Designing a nanobody against a DUF6881 domain-containing protein

The target, a DUF6881 domain-containing protein from Pseudomonadota: MNFIRVNWKHDLPSEPTTIYSEVDDSGWELRKVEVFANGAMGYASKLKSAGGTGLSKEPLPSLNEIAIDPQFDPVVISPDDFERIWKTAAS

The starting nanobody, numbered sequentially along its chain: QVQLVESGGGSVQPGESLRLSCQASGRLSDITVAAWYRQAPGKQRELVARILGTISERYGDSAWGRFTISRDNTRNTVYLQMTSLNVEDTAVYYCNGLRPAPDGTPRYIDYWGRGTQVTVSS

This is the structural model for those sequences.
Amino acid sequence: MNFIRVNWKHDLPSEPTTIYSEVDDSGWELRKVEVFANGAMGYASKLKSAGGTGLSKEPLPSLNEIAIDPQFDPVVISPDDFERIWKTAAS
Amino acid sequence: QVQLVESGGGSVQPGESLRLSCQASGRLSDITVAAWYRQAPGKQRELVARILGTISERYGDSAWGRFTISRDNTRNTVYLQMTSLNVEDTAVYYCNGLRPAPDGTPRYIDYWGRGTQVTVSS
């Protein structure tokens, strides 16, 4: 089980600037939070979703694969950091 | 310059499947966001699906649950797998790609294919 945050540098108003993912050991996304520049959030889990956000239909790539594009800045985060953003988005 | 060329369109009956392909002339890995849009006669162009790198997909309401976007950077191709097609899916489908501006700013340059016709009729 890994928790990751991907920052994405862009000025596209319709795309998230930060993506948080809870990922199982096989690379499948279990929960996601997308944060937009205006502070809006979308979220998704197996049970509920909002804001147009959905769970990936394919396993997520590794952090090294994500980082190949320099516009992305992926990092491992703690479970507590993920739960904080999840509680904010899904409350 | 990137050129995007769609293929795989055609005529099918309701309930059938089609797979659209979008071939990029440059490296697809340089395209951060790849997408499929569609436009039916008399309607505005609408998002069908987009894939952000290899990390996130979004689907329009009309495609949810039936369509899947994917990309294969080794083949420089973006796919749209469409299942359970119905007559409301009749449209021209366009491939779209966003490439980071070469000047190092956070801007993107967008590219569009010419479209491929999908017709669903009994």
């Amino acid at each position: 089980m890994n928790f990751i945050r991907v920052n994405w540098k862009h000025d596209l108003p319709s795309e998230p600037t930060t993506i948080y993912s809870e990922v199982d050991d096989s690379g499948w996304e279990l929960r996601k939070v997308e944060v937009f520049a205006n502070g809006a959030m979308g979220y998704a889990s197996k049970l509920k979703s909002a804001g147009g956000t959905g769970l990936s239909k394919e396993p997520l790539p590794s952090l090294n694969e994500i980082a190949i594009d320099p516009q992305f800045d992926p990092v491992v985060i703690s479970p507590d950091d993920f739960e904080r953003i999840w509680k904010t988005a899904a409350s | 310059q990137v050129q995007l060329v769609e293929s795989g369109g055609g005529s099918v009956q309701p309930g059938e499947s089609l797979r659209l392909s979008c071939q990029a002339s440059g490296r697809l890995s340089d395209i951060t966001v790849a997408a499929w849009y569609r436009q039916a006669p008399g309607k505005q162009r609408e998002l069908v699906a987009r894939i952000l790198g290899t990390i996130s997909e979004r689907y329009g309401d009309s495609a949810w649950g039936r369509f899947t976007i994917s990309r294969d950077n080794t083949r420089n191709t973006v796919y749209l797998q469409m299942t359970s097609l119905n007559v409301e899916d009749t449209a021209v489908y366009y491939c779209n790609g966003l490439r980071p501006a070469p000047d190092g700013t956070p801007r993107y340059i967008d590219y569009w294919g010419r479209g491929t016709q999908v017709t669903v009729s009994s």

All structures and binding changes here are computed predictions, not experimental observations.

What happens when the nanobody takes I55M and R58H in CDR2 and Y108G in CDR3? It ranks far worse, so the start remains the working design. Originally, I55 rests against the target's P61, I66 and F72, R58 forms a salt bridge with target E34, and Y108 lies against target W8, H10, L12 and Q71. The variant has no reliable pose, but losing a charge pair and a whole ring is plausibly costly.

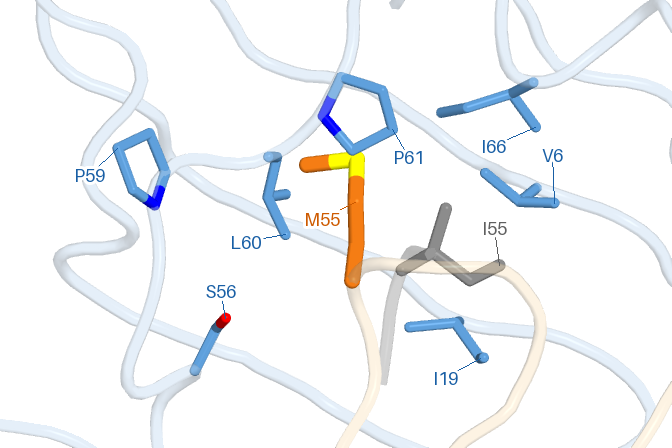
I55M overlaid on the earlier pose near target L60, P61 and I66, with the old side chain gray, the new one orange and target residues blue. Only one of the repeated predictions is pictured each time, with dashes for its possible hydrogen bonds; some don't hold up in repeat predictions, and the text doesn't count them.

How about T32Y in CDR1, with T54V and S56W in CDR2? The result is a poorer predicted binder and is dropped. The edits replace small polar side chains: T32 hydrogen-bonds to target D69, S56 does so to target E34, and T54 touches target P61. The new rings may be too bulky, though the model cannot place this variant with confidence.

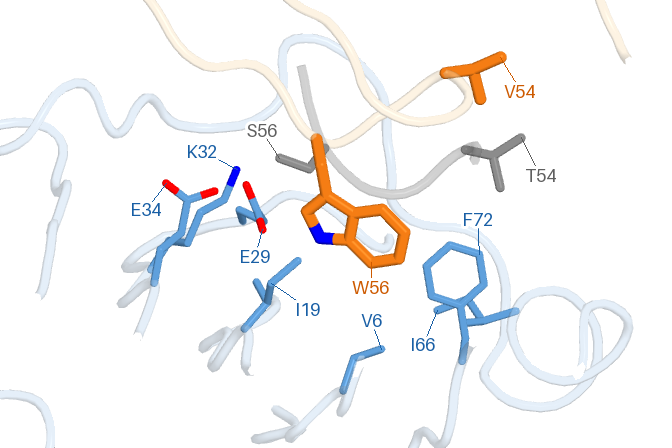
S56W and T54V near target K32, E34 and I66.

Does the single CDR2 edit Y59E help? No, this design is expected to be a far weaker binder and is set aside. Y59 leans on target K57, and glutamate might seem a natural partner for lysine, yet no dependable pose emerges. Perhaps the ring matters more than a charge, either at the interface or in supporting the nanobody's own fold.

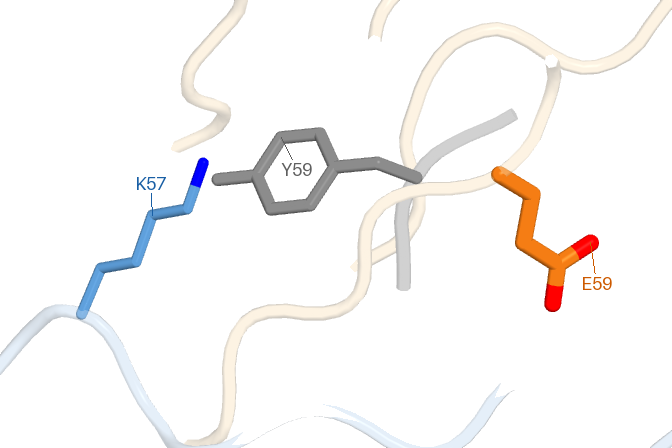
Y59E overlaid on the earlier pose beside target K57.

What if V33I in CDR1 joins R50L and L52D in CDR2? The design is far inferior by the score and goes no further. In the working design, V33 and L52 both contact target W8, L52 also meets target F72, and R50 pairs with target E15. The new pose is uncertain, but deleting that salt bridge and putting a charge against aromatic rings could both hurt.

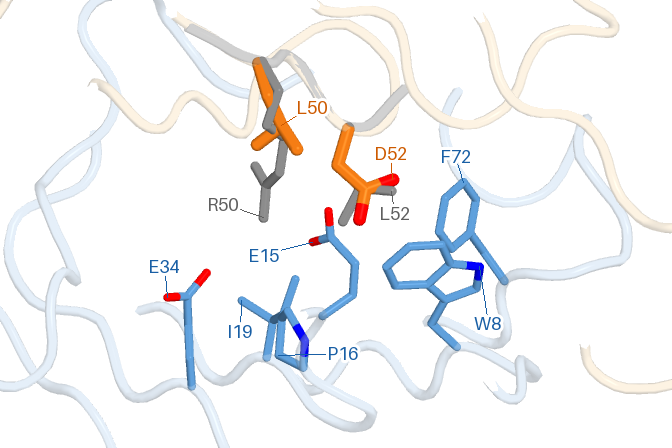
L52D and R50L overlaid on the earlier pose near target W8, E15 and F72.

How does L52W fare alongside R107K and Y108V in CDR3? It ranks far worse, and none of the edits is kept. R107 only grazes target D11, whereas L52 and Y108 both press on target W8. Tryptophan may crowd that spot and valine may leave a gap, although there is no trustworthy pose to check.

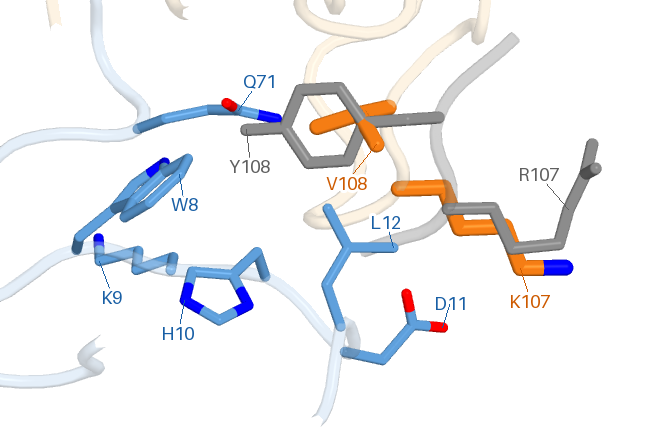
Y108V and R107K near target W8, D11, L12 and Q71.

Would L52Y, T54L and E57N, all in CDR2, improve matters? Together they give a poorer predicted binder, leaving the working design unchanged. Asparagine removes the negative charge that E57 holds near target E58, which should be welcome. Any benefit may be outweighed by the larger side chains facing target W8, F72 and P61, but the binding arrangement is unresolved.

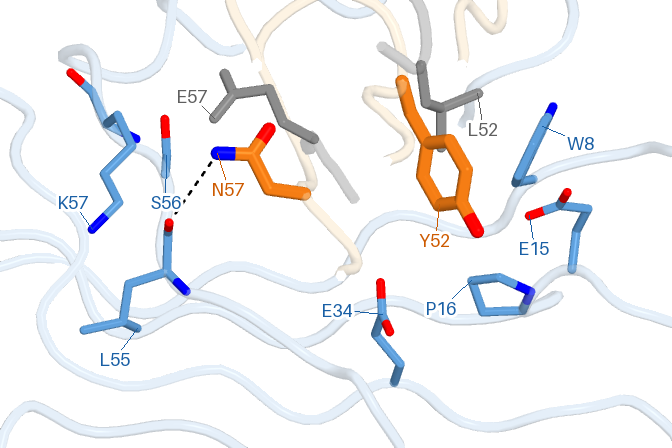
E57N and L52Y near target W8, E34 and K57.

What comes of V33D, R50Y and L52G? This design is expected to be a far weaker binder and is discarded. It again lacks a convincing pose. The edits put an acid beside target W8, remove the positive partner of target E15 and strip away the leucine covering target W8 and F72, any of which could be responsible.

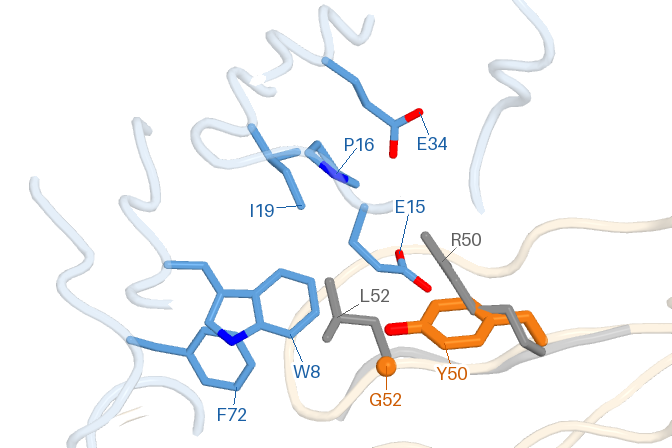
R50Y and L52G overlaid on the earlier pose near target W8, E15 and F72.

Can CDR3 take A101P, P106V and Y108F? The combination is inferior by the score and is not carried forward. Position 101 has no lasting target contact either way. V106 touches target K9, H10 and D11 but loses the backbone hydrogen bond that P106 makes with D11. F108 keeps the ring contacts without the hydrogen bonds to target W8 and Q71. These lost bonds may outweigh a new contact between framework W64 and target G54.

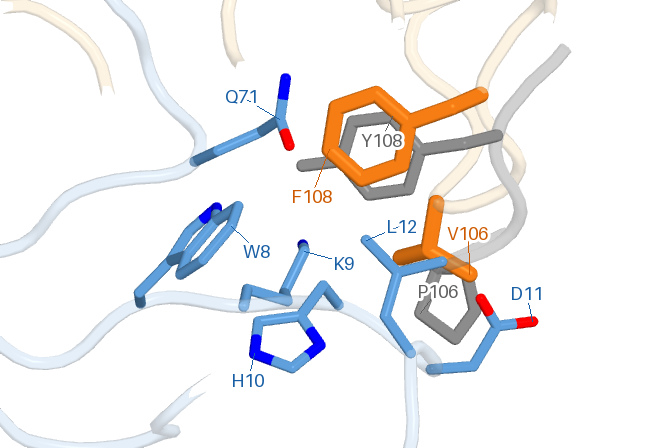
Y108F and P106V near target W8, H10, D11 and Q71.

What does G53R do in CDR2? It ranks better and becomes the working design. Glycine made no steady contact, while arginine forms a salt bridge with target D69 and lies against target F72. Its long stem and charged tip seem suited to an aromatic ring next to an acid. The nanobody's T32 gives up its hydrogen bond to D69, and P106 gains contact with target K9.

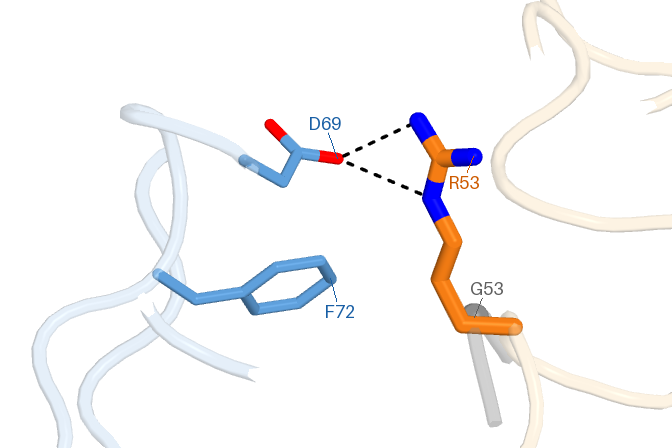
G53R beside target D69 and F72.

With R53 in place, what does Y108F do alone? The design ranks about the same, so tyrosine stays for now. Phenylalanine still meets target H10, L12 and Q71, but loses contact with W8 and the hydrogen bond to Q71, while P106 slips off target K9. The hydroxyl therefore appears dispensable in this setting.

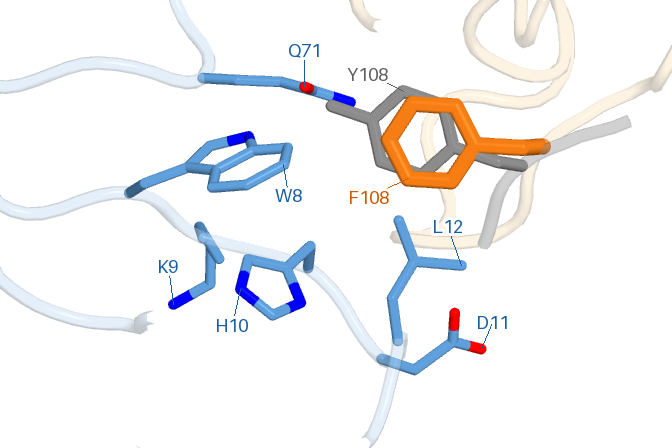
Y108F among target W8, H10, L12 and Q71.

And if Y108F comes with T54K and R107K? This is a better predicted binder, and all three edits enter the working design. T54 was only brushing target L60 and P61, whereas K54 forms a salt bridge with target E58. K107 turns a marginal contact with target D11 into another salt bridge, and I55 regains its contact with target P61. Since Y108F alone was neutral, the lysines probably supply the gain, though their shares cannot be separated.

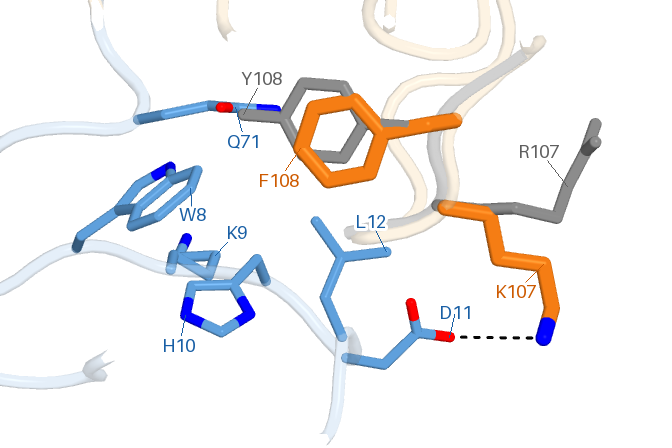
Y108F and R107K near target H10, D11, L12 and Q71.

Does G104N in CDR3 make a difference? The design is about level by the score, and glycine is retained. Neither side chain makes a steady contact with the target, which fits the lack of change.

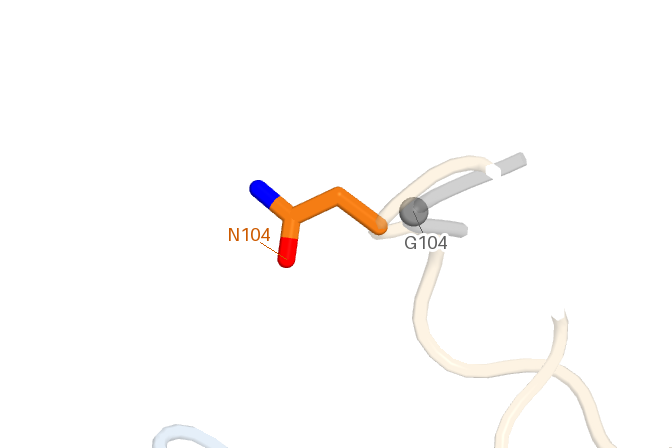
G104N, with no target residue near enough to be drawn.

What about L52R, S56Y and K107P? The design is expected to be a far weaker binder and is rejected. The edits put a charge where leucine meets target W8 and F72, a ring where serine bonds to target E34, and proline in place of the lysine paired with target D11. With no credible pose, the blame cannot be assigned.

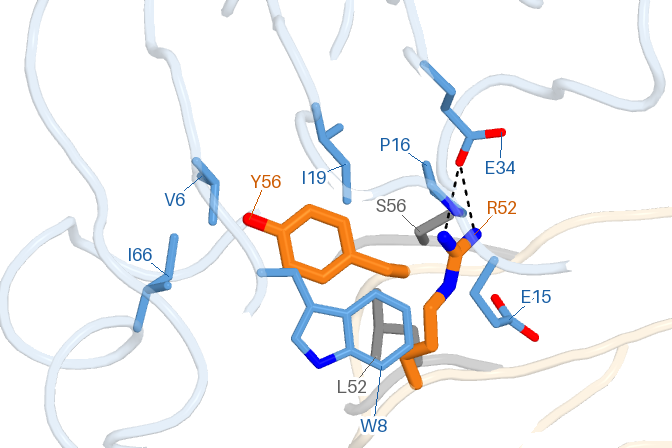
L52R and S56Y near target W8, E15 and E34.

How do R53K, I55V and P106Y perform together? They rank far worse, and the working design stands. K53 still touches target F72 but loses the salt bridge to D69, so equal charge does not guarantee equal contacts. The shorter V55 gains a backbone hydrogen bond to target K32 but no longer reaches F72. Y106 touches target K9 while giving up H10 and the backbone bond to D11. The losses probably add up.

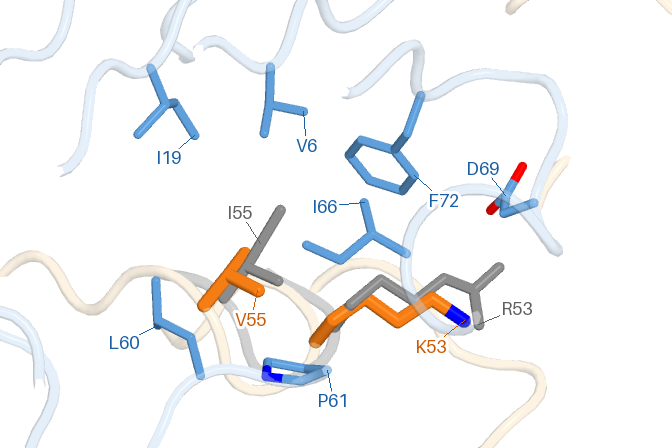
I55V and R53K near target P61, I66, D69 and F72.

What follows from L52F with L98R and P106A in CDR3? The outcome is a far poorer predicted binder, which is not kept. L98 normally sits against target L12, an awkward neighbor for a charge. Alanine may loosen the loop where P106 meets target H10 and D11, and phenylalanine may crowd target W8. These remain guesses, since the pose is unsettled.

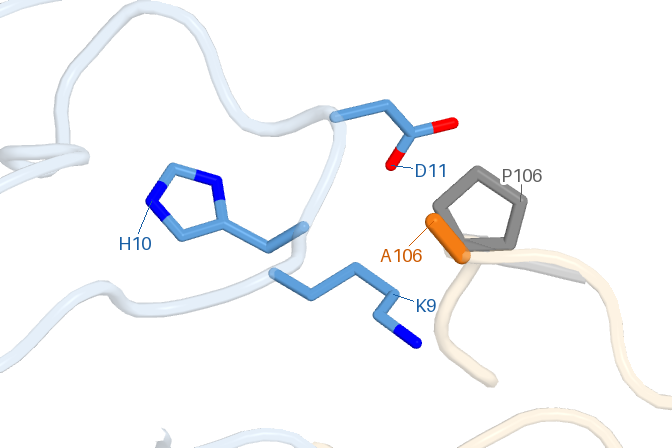
P106A beside target K9, H10 and D11.

Do I55L, R58Y and P100M pay off? The design is inferior by the score and is left behind. L55 preserves the contacts with target P61, I66 and F72 and adds a backbone bond to K32, while M100 in CDR3 touches target Q71 as proline did. Y58, however, keeps only target G52, losing the salt bridge to E34, the contact with F36 and hydrogen bonds to G51 and T53. The nanobody's P106 and K107 also lose their bonds to target D11. These losses likely outweigh a new hydrogen bond from T32 to target Q71.

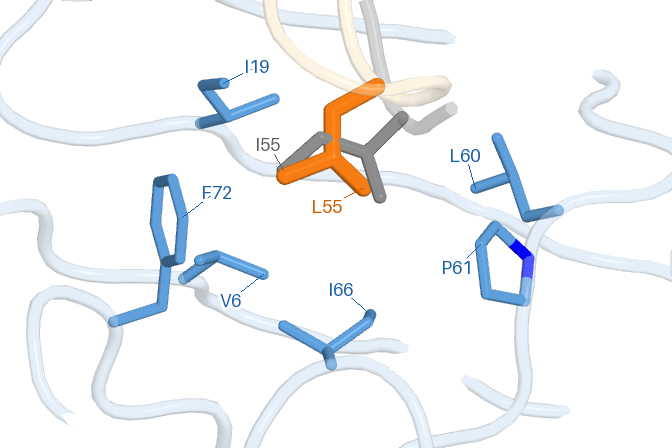
I55L near target P61, I66 and F72.

The best design carries G53R, T54K, R107K and Y108F, and it ranks far better than the start, with a moderately confident predicted interface: QVQLVESGGGSVQPGESLRLSCQASGRLSDITVAAWYRQAPGKQRELVARILRKISERYGDSAWGRFTISRDNTRNTVYLQMTSLNVEDTAVYYCNGLRPAPDGTPKFIDYWGRGTQVTVSS

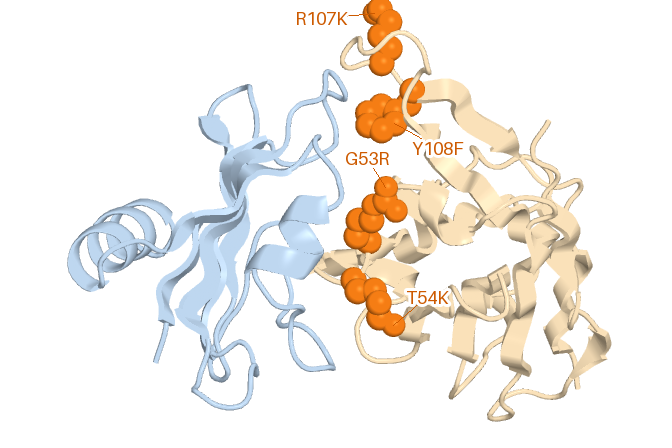
The final complex, with the target pale blue, the nanobody pale orange and side chains that differ from the start as orange spheres.

The predictions favor a binder that covers the target's hydrophobic surface with modest side chains and meets the surrounding acids with positive ones. The nanobody's T32, V33 and L52 cover target W8, I55 fits target P61, I66 and F72, and L98 meets target L12. An aromatic ring at 108, tyrosine or phenylalanine, lies against target H10, L12 and Q71. Around these, the nanobody's R50, R53, K54, R58 and K107 pair with target E15, D69, E58, E34 and D11, respectively, while the small S56 bonds to target E34 and P106 holds the backbone of target D11.

The predictions disfavor Y59E, along with designs that replace L52 or P106, put a ring at 56, remove the ring at 108 or give up the arginine at 50, 53 or 58. Apart from Y59E, these changes all came with other edits, so they are cautions and not individual verdicts.